Researcher: How does a binder grip a surface where acidic side chains, which are costly to pull out of water, sit beside hydrophobic ones? That is the problem at this site on a peptidase C39 domain-containing protein.

The target sequence is: MWIKYNANPVANRVEDCAIRAVAVALDISWEYAFDLIAKNAKEMGNVMHSNAVFGSVLRQHGFKRFIVPNSCPDCYSLIDFCMDNPEGVYVVGLDSHVVAVIDGNYIDTWDSGNEIPIYYWKEIENGI

The starting nanobody is: EVQLVESGGGVVQPGRSLRLSCAASGFTFSRRTMSWVRQAPGKGLEWIGDIGRSGLTEYNPSLKSLVTISRDDSTNTLYLQMNSLRAEDTAIYYCAKRRRVLPGDYDLWGKGTLVTVSS

The predicted pose of the binder on its target:
């Protein structure tokens, strides 16, 4: 299910989807997520929205990355991902967007439900 | 049943330290962000800080130097360490469980433990 939420306290329309997704997935403020990603960006010599950079923050906090094998015309949507994953915390990579998913709900500033996952980060719990 | 039970409150002298505990039951403690909140006599609720699933902490900037939040997921216990206590730290201290899917909200509160800082 879509839950409309913007973690950014300024509530402006900017390209901060990685920061928003990390903030929601880690259940921290947008500012703290920004600081974690910025620290890793500086250490890695890369931009904050790089998959390697924000992904490194997720990896440091108990997430593991998986590939979504997708082929059209039977495209596997974000809604399909949520229905198949009704429990847990994820950060899902879409074509040019990243979204947090919690217990089968995608938390985003617009309804991204028809977009196509290409990878995801899963929070690992008790050896899973 | 889901419960949060605070303990460790009491009367302490100014300048001393105190450690509060919050025992959690009835939910998967390790998967939830937990918070400490206090209410001084005649005042509103004041957020102290949060501790997340990964152990990340955020603090009220006005209290950051005085408090430390920790958790022990093996015993389902949340802790608040308070140092250099002052009379204005006299309050009822609550632990709270953050709502998982709706960020920034609480779905369970403890009954609170009274801390009185008095010379």

Modeller: Every structure and binding outcome here is a computational prediction, not a measurement. Numbering runs sequentially along each chain, not by an antibody scheme.

At the start, the binder's R31, R53, R98 and R100 pair with an acidic group of target residues: D27, D103, E123 and E125. Binder L56 and E58 lie against target Y32, while binder V101 and P103 reach target I3 and Y5. Each step is compared with the parent, the best design so far.

Researcher: Would ordering G52->N be expected to give me a better binder than I have now?

Modeller: Yes, a far better one, by prediction. The CDR2 glycine has no lasting target contact. Asparagine hydrogen-bonds to the backbone of target L26 and rests against I28, and binder S54 gains a hydrogen bond to target H61. A small polar side chain seems to fill unused space here. This variant becomes the parent.

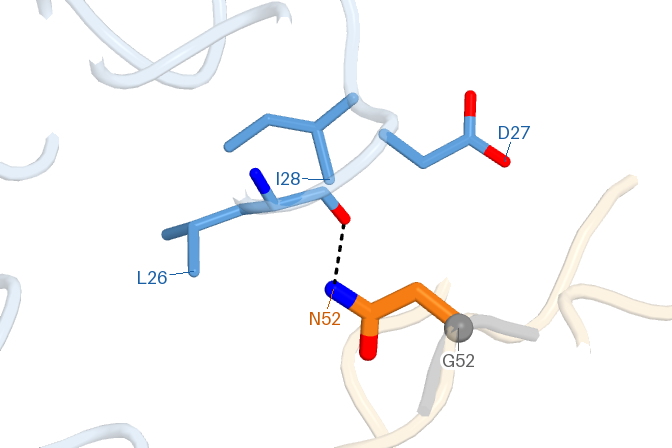
G52->N near target L26, D27 and I28, with the old residue in gray, the new one in orange and the target's residues in blue. These views use one predicted model apiece and draw its polar contacts as dashes; some don't hold up in repeat predictions, and the text doesn't count them.

Researcher: Should R53->K be considered a predicted gain-of-binding variant?

Modeller: No, it is predicted to lose binding, so R53 stays. Lysine at this CDR2 position keeps the salt bridge to target E123 and adds one to E125, but lacks arginine's hydrogen bond to the backbone of target A25. The bond from binder S54 to target H61 also goes. Positive charge alone is apparently not enough.

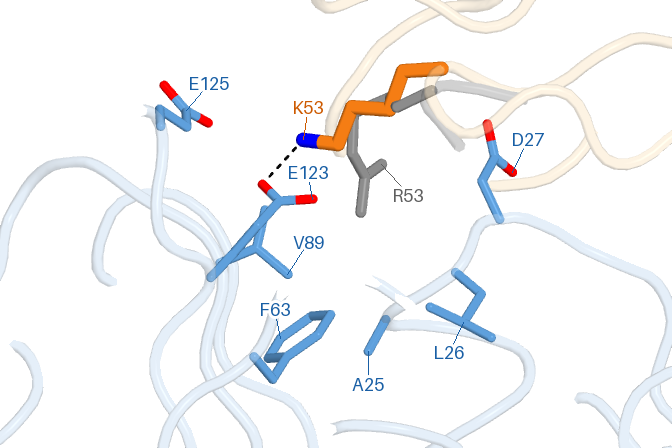
R53->K with target A25, E123 and E125.

Researcher: My claim is that R100->L models as a better binder than the parent. Agree or disagree?

Modeller: Disagree; it is predicted to bind worse and is dropped. R100 in CDR3 forms a salt bridge with target D103. Leucine trades that for contact with target I102, and binder V101 loses touch with target N105. The hydrophobic contact probably fails to repay those losses.

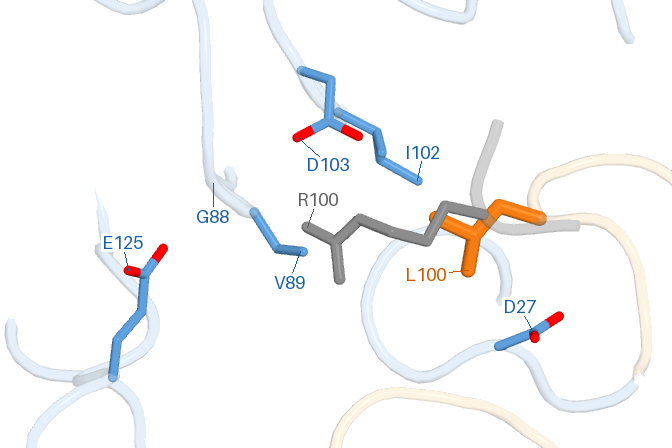
R100->L with target V89, I102 and D103.

Researcher: True or false: R31->Y, L56->Y and E58->F together strengthen predicted binding.

Modeller: False; computed binding gets far weaker, and the parent stands. In the parent, R31 in CDR1 pairs with target E125. In CDR2, L56 nestles among target I28, Y32 and H61, while E58 hydrogen-bonds to the side chain and backbone of target S29. The variant cannot be placed reliably, so its contacts are unknown. The rings may crowd the interface or cost polar bonds, but no single mutation can be blamed.

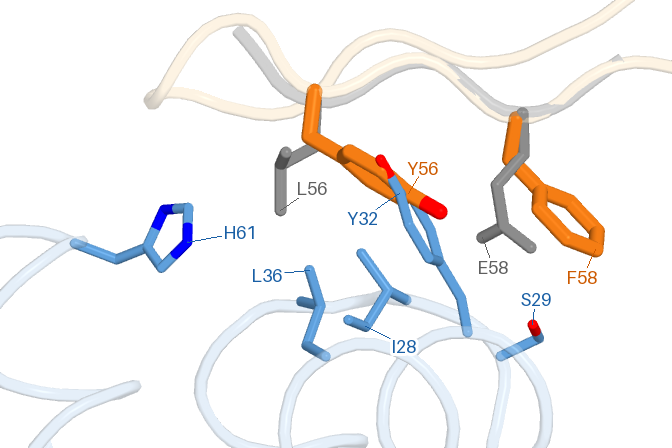
L56->Y and E58->F, overlaid on the parent's pose, with target I28, S29, Y32 and H61.

Researcher: How do S54->F and R98->K change modelled affinity?

Modeller: They probably raise it, by prediction, and both are carried forward. In CDR2, phenylalanine replaces serine's hydrogen bond to target H61 with close contact against L26 and H61. In CDR3, lysine keeps the salt bridge to target D27. Binder R31 also gains a bridge to target E123, while binder L56 leaves target H61. Burial of the ring is a plausible cause, though the mutations arrive together.

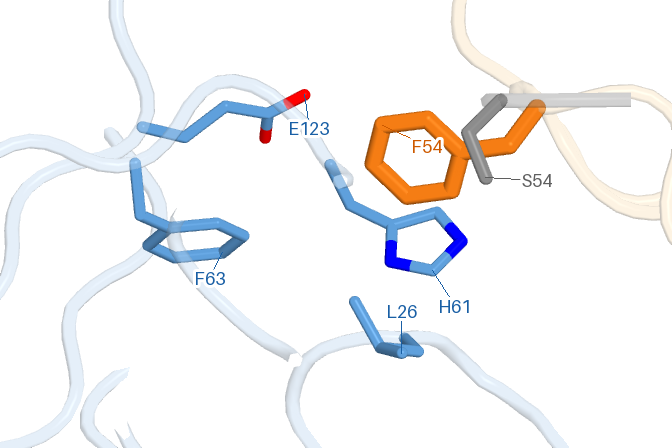
S54->F with target L26, H61 and F63.

Researcher: Would ordering R99->H, L102->F and D105->E together give me a better predicted binder?

Modeller: Yes, a better one in the models, and it becomes the parent. All are in CDR3. Positions 99 and 105 have no stable target contact before or after, and phenylalanine at 102 leans on target I3 as leucine does. The contacts do not explain the gain.

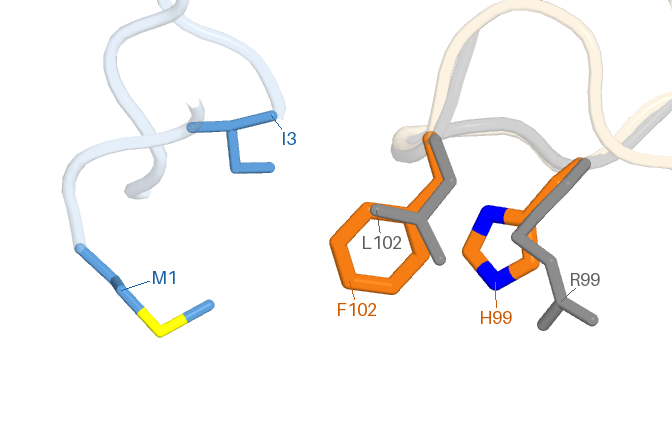
L102->F and R99->H with target M1 and I3.

Researcher: Does T33->L count as a predicted gain of binding?

Modeller: No, the computed effect is neutral, so T33 stays. This CDR1 threonine touches and hydrogen-bonds to target D27. Leucine keeps only the touch, but binder N52 now contacts that aspartate and binder R53 forms a salt bridge with it, which may compensate.

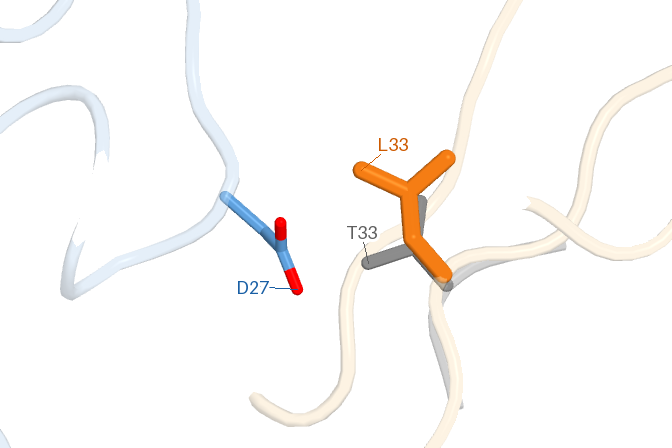
T33->L with target D27.

Researcher: Suppose I claim that R53->Q beats the parent in predicted binding. Do you agree?

Modeller: I disagree; it is predicted to bind far worse and is discarded. Glutamine reduces the salt bridge with target E123 to a hydrogen bond and loses the bond to the target's A25 backbone. Lysine, which keeps the charge, costs less on its earlier parent, suggesting that both charge and backbone bond matter.

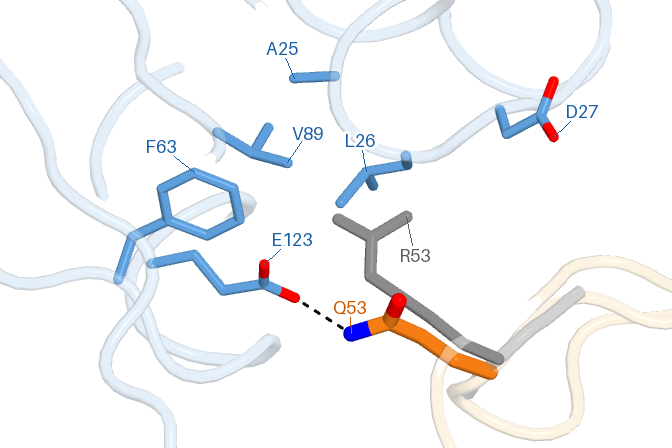
R53->Q with target A25 and E123.

Researcher: True or false: R31->K strengthens modelled binding.

Modeller: False; predicted binding is essentially unchanged, and R31 stays. Arginine bridges to target E123 and E125, lysine only to E125. The link from this position to target E123 seems to add little.

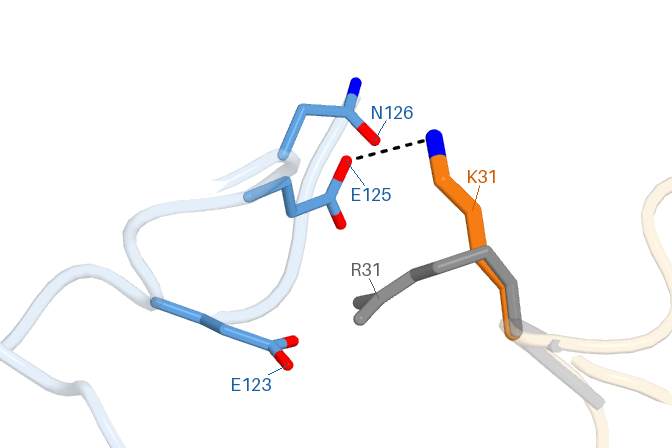
R31->K with target E123, E125 and N126.

Researcher: What do K98->R and E105->S do to computed affinity?

Modeller: They probably leave it unchanged, by prediction, so neither is adopted. Either basic residue at binder position 98 pairs with target D27, and neither residue at 105 holds a target contact. Binder R100 picks up contact with target I102 without evident benefit. Lysine and arginine look interchangeable at 98, which points tentatively to F54 as the source of the gain when it arrives with K98.

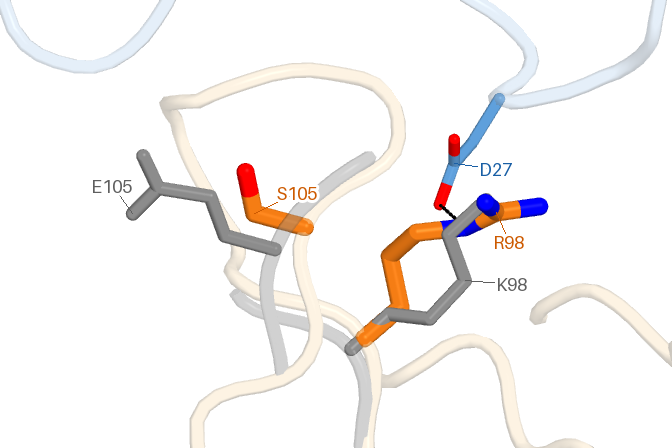
K98->R and E105->S with target D27.

Researcher: If I order R31->T with R53->Q, should I expect a better binder?

Modeller: No, expect a far worse one; the parent is retained. Threonine at 31 gives up the bridges to target E123 and E125. Glutamine at 53 again only hydrogen-bonds to target E123 and misses the A25 backbone. R53->Q alone already gives a large predicted loss, so it could account for this one.

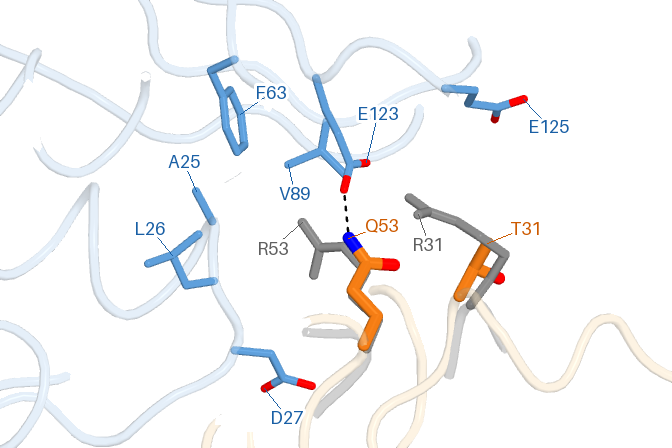
R53->Q and R31->T with target A25, E123 and E125.

Researcher: Is T57->Y a gain-of-binding variant in the models?

Modeller: No, it is predicted to be neutral, and T57 stays. Either side chain at this CDR2 position only grazes target Y32, so the ring apparently finds little to engage.

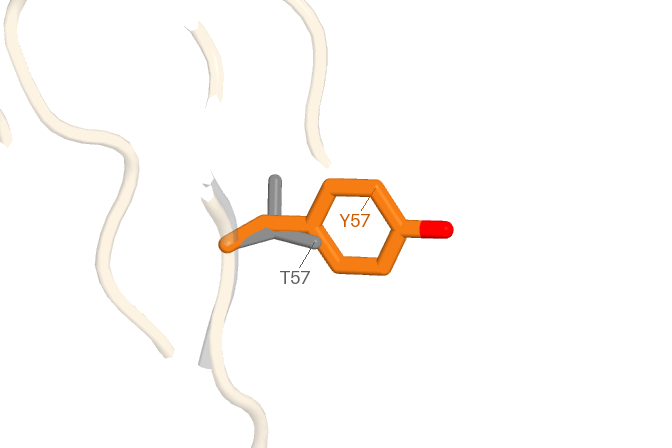
T57->Y, with no target residue near enough to draw.

Researcher: Agree or disagree: F54->H, H99->R and E105->S make a better predicted binder than the parent.

Modeller: Disagree; the variant is computed to bind worse and is set aside. Histidine at 54 stays against target H61 and hydrogen-bonds to its backbone and to E123, but loses L26. Binder R31 loses its bridge to target E123 and its close fit against E125. Binder positions 99 and 105 still lack stable contacts. The new polar bonds may be a poor exchange for covering a leucine, although F54->H is not isolated.

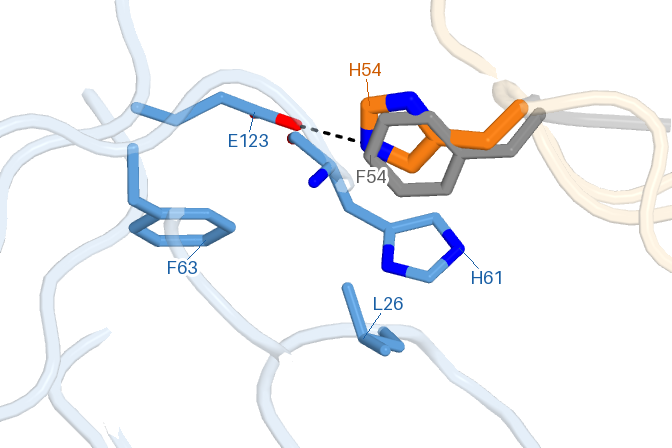
F54->H with target L26, H61 and E123.

Researcher: True or false: Y106->F strengthens predicted binding.

Modeller: False; modelled binding is about the same, so Y106 stays. Neither ring at this CDR3 position has a persistent target contact, which is probably why the hydroxyl is dispensable.

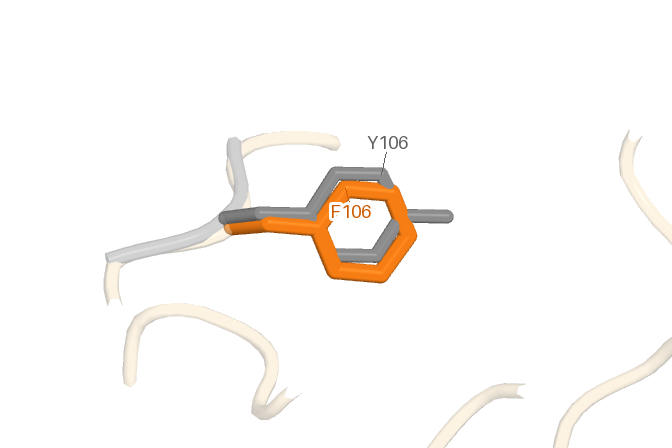
Y106->F, with no target residue near enough to draw.

Researcher: How does R31->T alone change predicted affinity?

Modeller: It probably leaves it unchanged, in the models, and is not adopted. The bridges to target E123 and E125 vanish, and binder T33 no longer presses against target D27. So salt bridges that look convincing can contribute little. This also supports R53->Q as the main cause of the loss when the two mutations are combined.

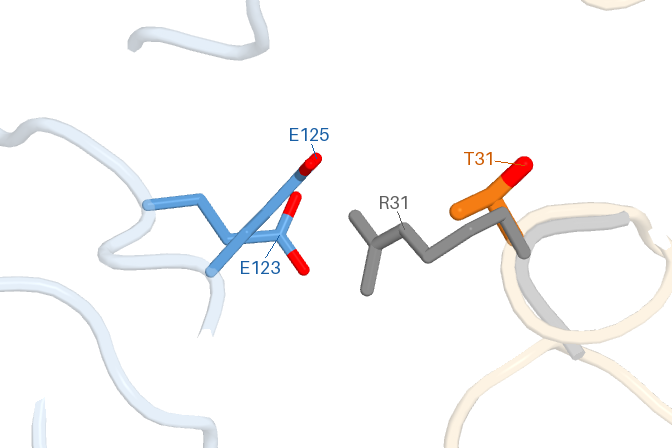
R31->T with target E123 and E125.

Researcher: Would ordering F54->K, L56->S and T57->M get me a better predicted binder?

Modeller: No, a worse one by prediction, so the parent stands. Lysine at 54 contacts target H61, bonds to its backbone and bridges to E123, but leaves L26. Serine at 56 loses leucine's hold on target I28 and only brushes Y32, while methionine at 57 loses even threonine's faint touch there. Binder R31 again loses its bridge to target E123 and its fit against E125. Lost hydrophobic contact is a likely cause, though the mutations cannot be separated.

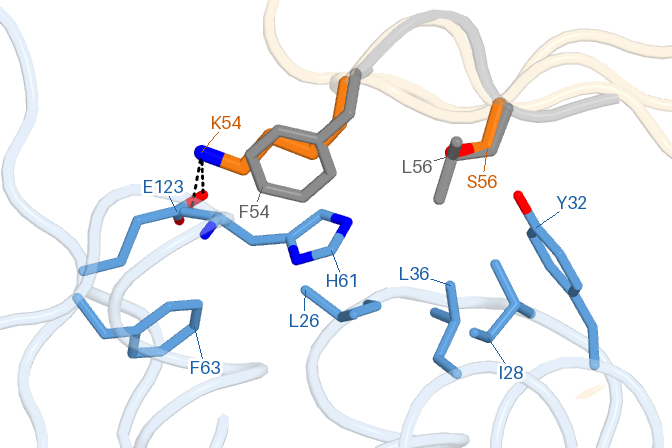
F54->K and L56->S with target L26, I28, Y32, H61 and E123.

Researcher: On the current parent, should R100->L be considered a predicted gain of binding?

Modeller: No, it again loses predicted binding, and R100 stays. Leucine swaps the salt bridge with target D103 for contact with I102, and binder V101 shifts from target D103 to I3. The same result on different parents suggests that this charge pair matters.

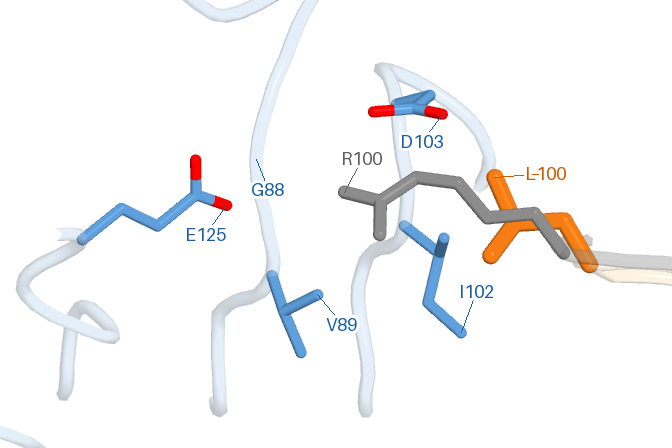
R100->L with target V89, I102 and D103.

Researcher: Which design ranks best overall?

Modeller: The one carrying G52->N, S54->F, R98->K, R99->H, L102->F and D105->E. It is predicted to bind far better than the start, with a confidently modelled interface.

Its sequence is: EVQLVESGGGVVQPGRSLRLSCAASGFTFSRRTMSWVRQAPGKGLEWIGDINRFGLTEYNPSLKSLVTISRDDSTNTLYLQMNSLRAEDTAIYYCAKKHRVFPGEYDLWGKGTLVTVSS

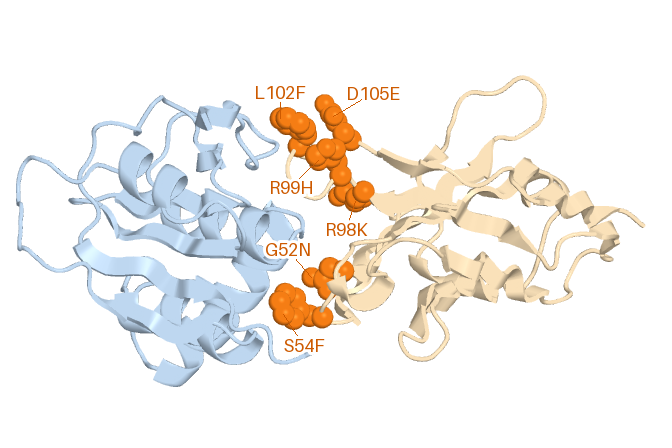
The final complex, with the target in pale blue, the binder in pale orange and side chains that differ from the start as orange spheres.

Researcher: What does this target want from a binder?

Modeller: The predictions favor a CDR2 that hydrogen-bonds to the target's backbone: asparagine at 52 for target L26, and arginine at 53 for target A25, with its charge paired to E123. They also favor arginine at 100 against target D103. Less directly, from combined mutations, they favor hydrophobic side chains at 54 and 56, with phenylalanine over target L26 and H61 and leucine over I28 and Y32.

Either lysine or arginine serves at 98, opposite target D27. The best design also holds E58 against target S29 and F102 against target I3, though neither is tested alone. Binder positions 31, 33, 57 and 106 tolerate the single mutations tried.

The predictions argue against replacing R53, even with lysine, against leucine at 100, against the combinations that make 54 or 56 polar, and against placing aromatic rings at 31, 56 and 58 all at once.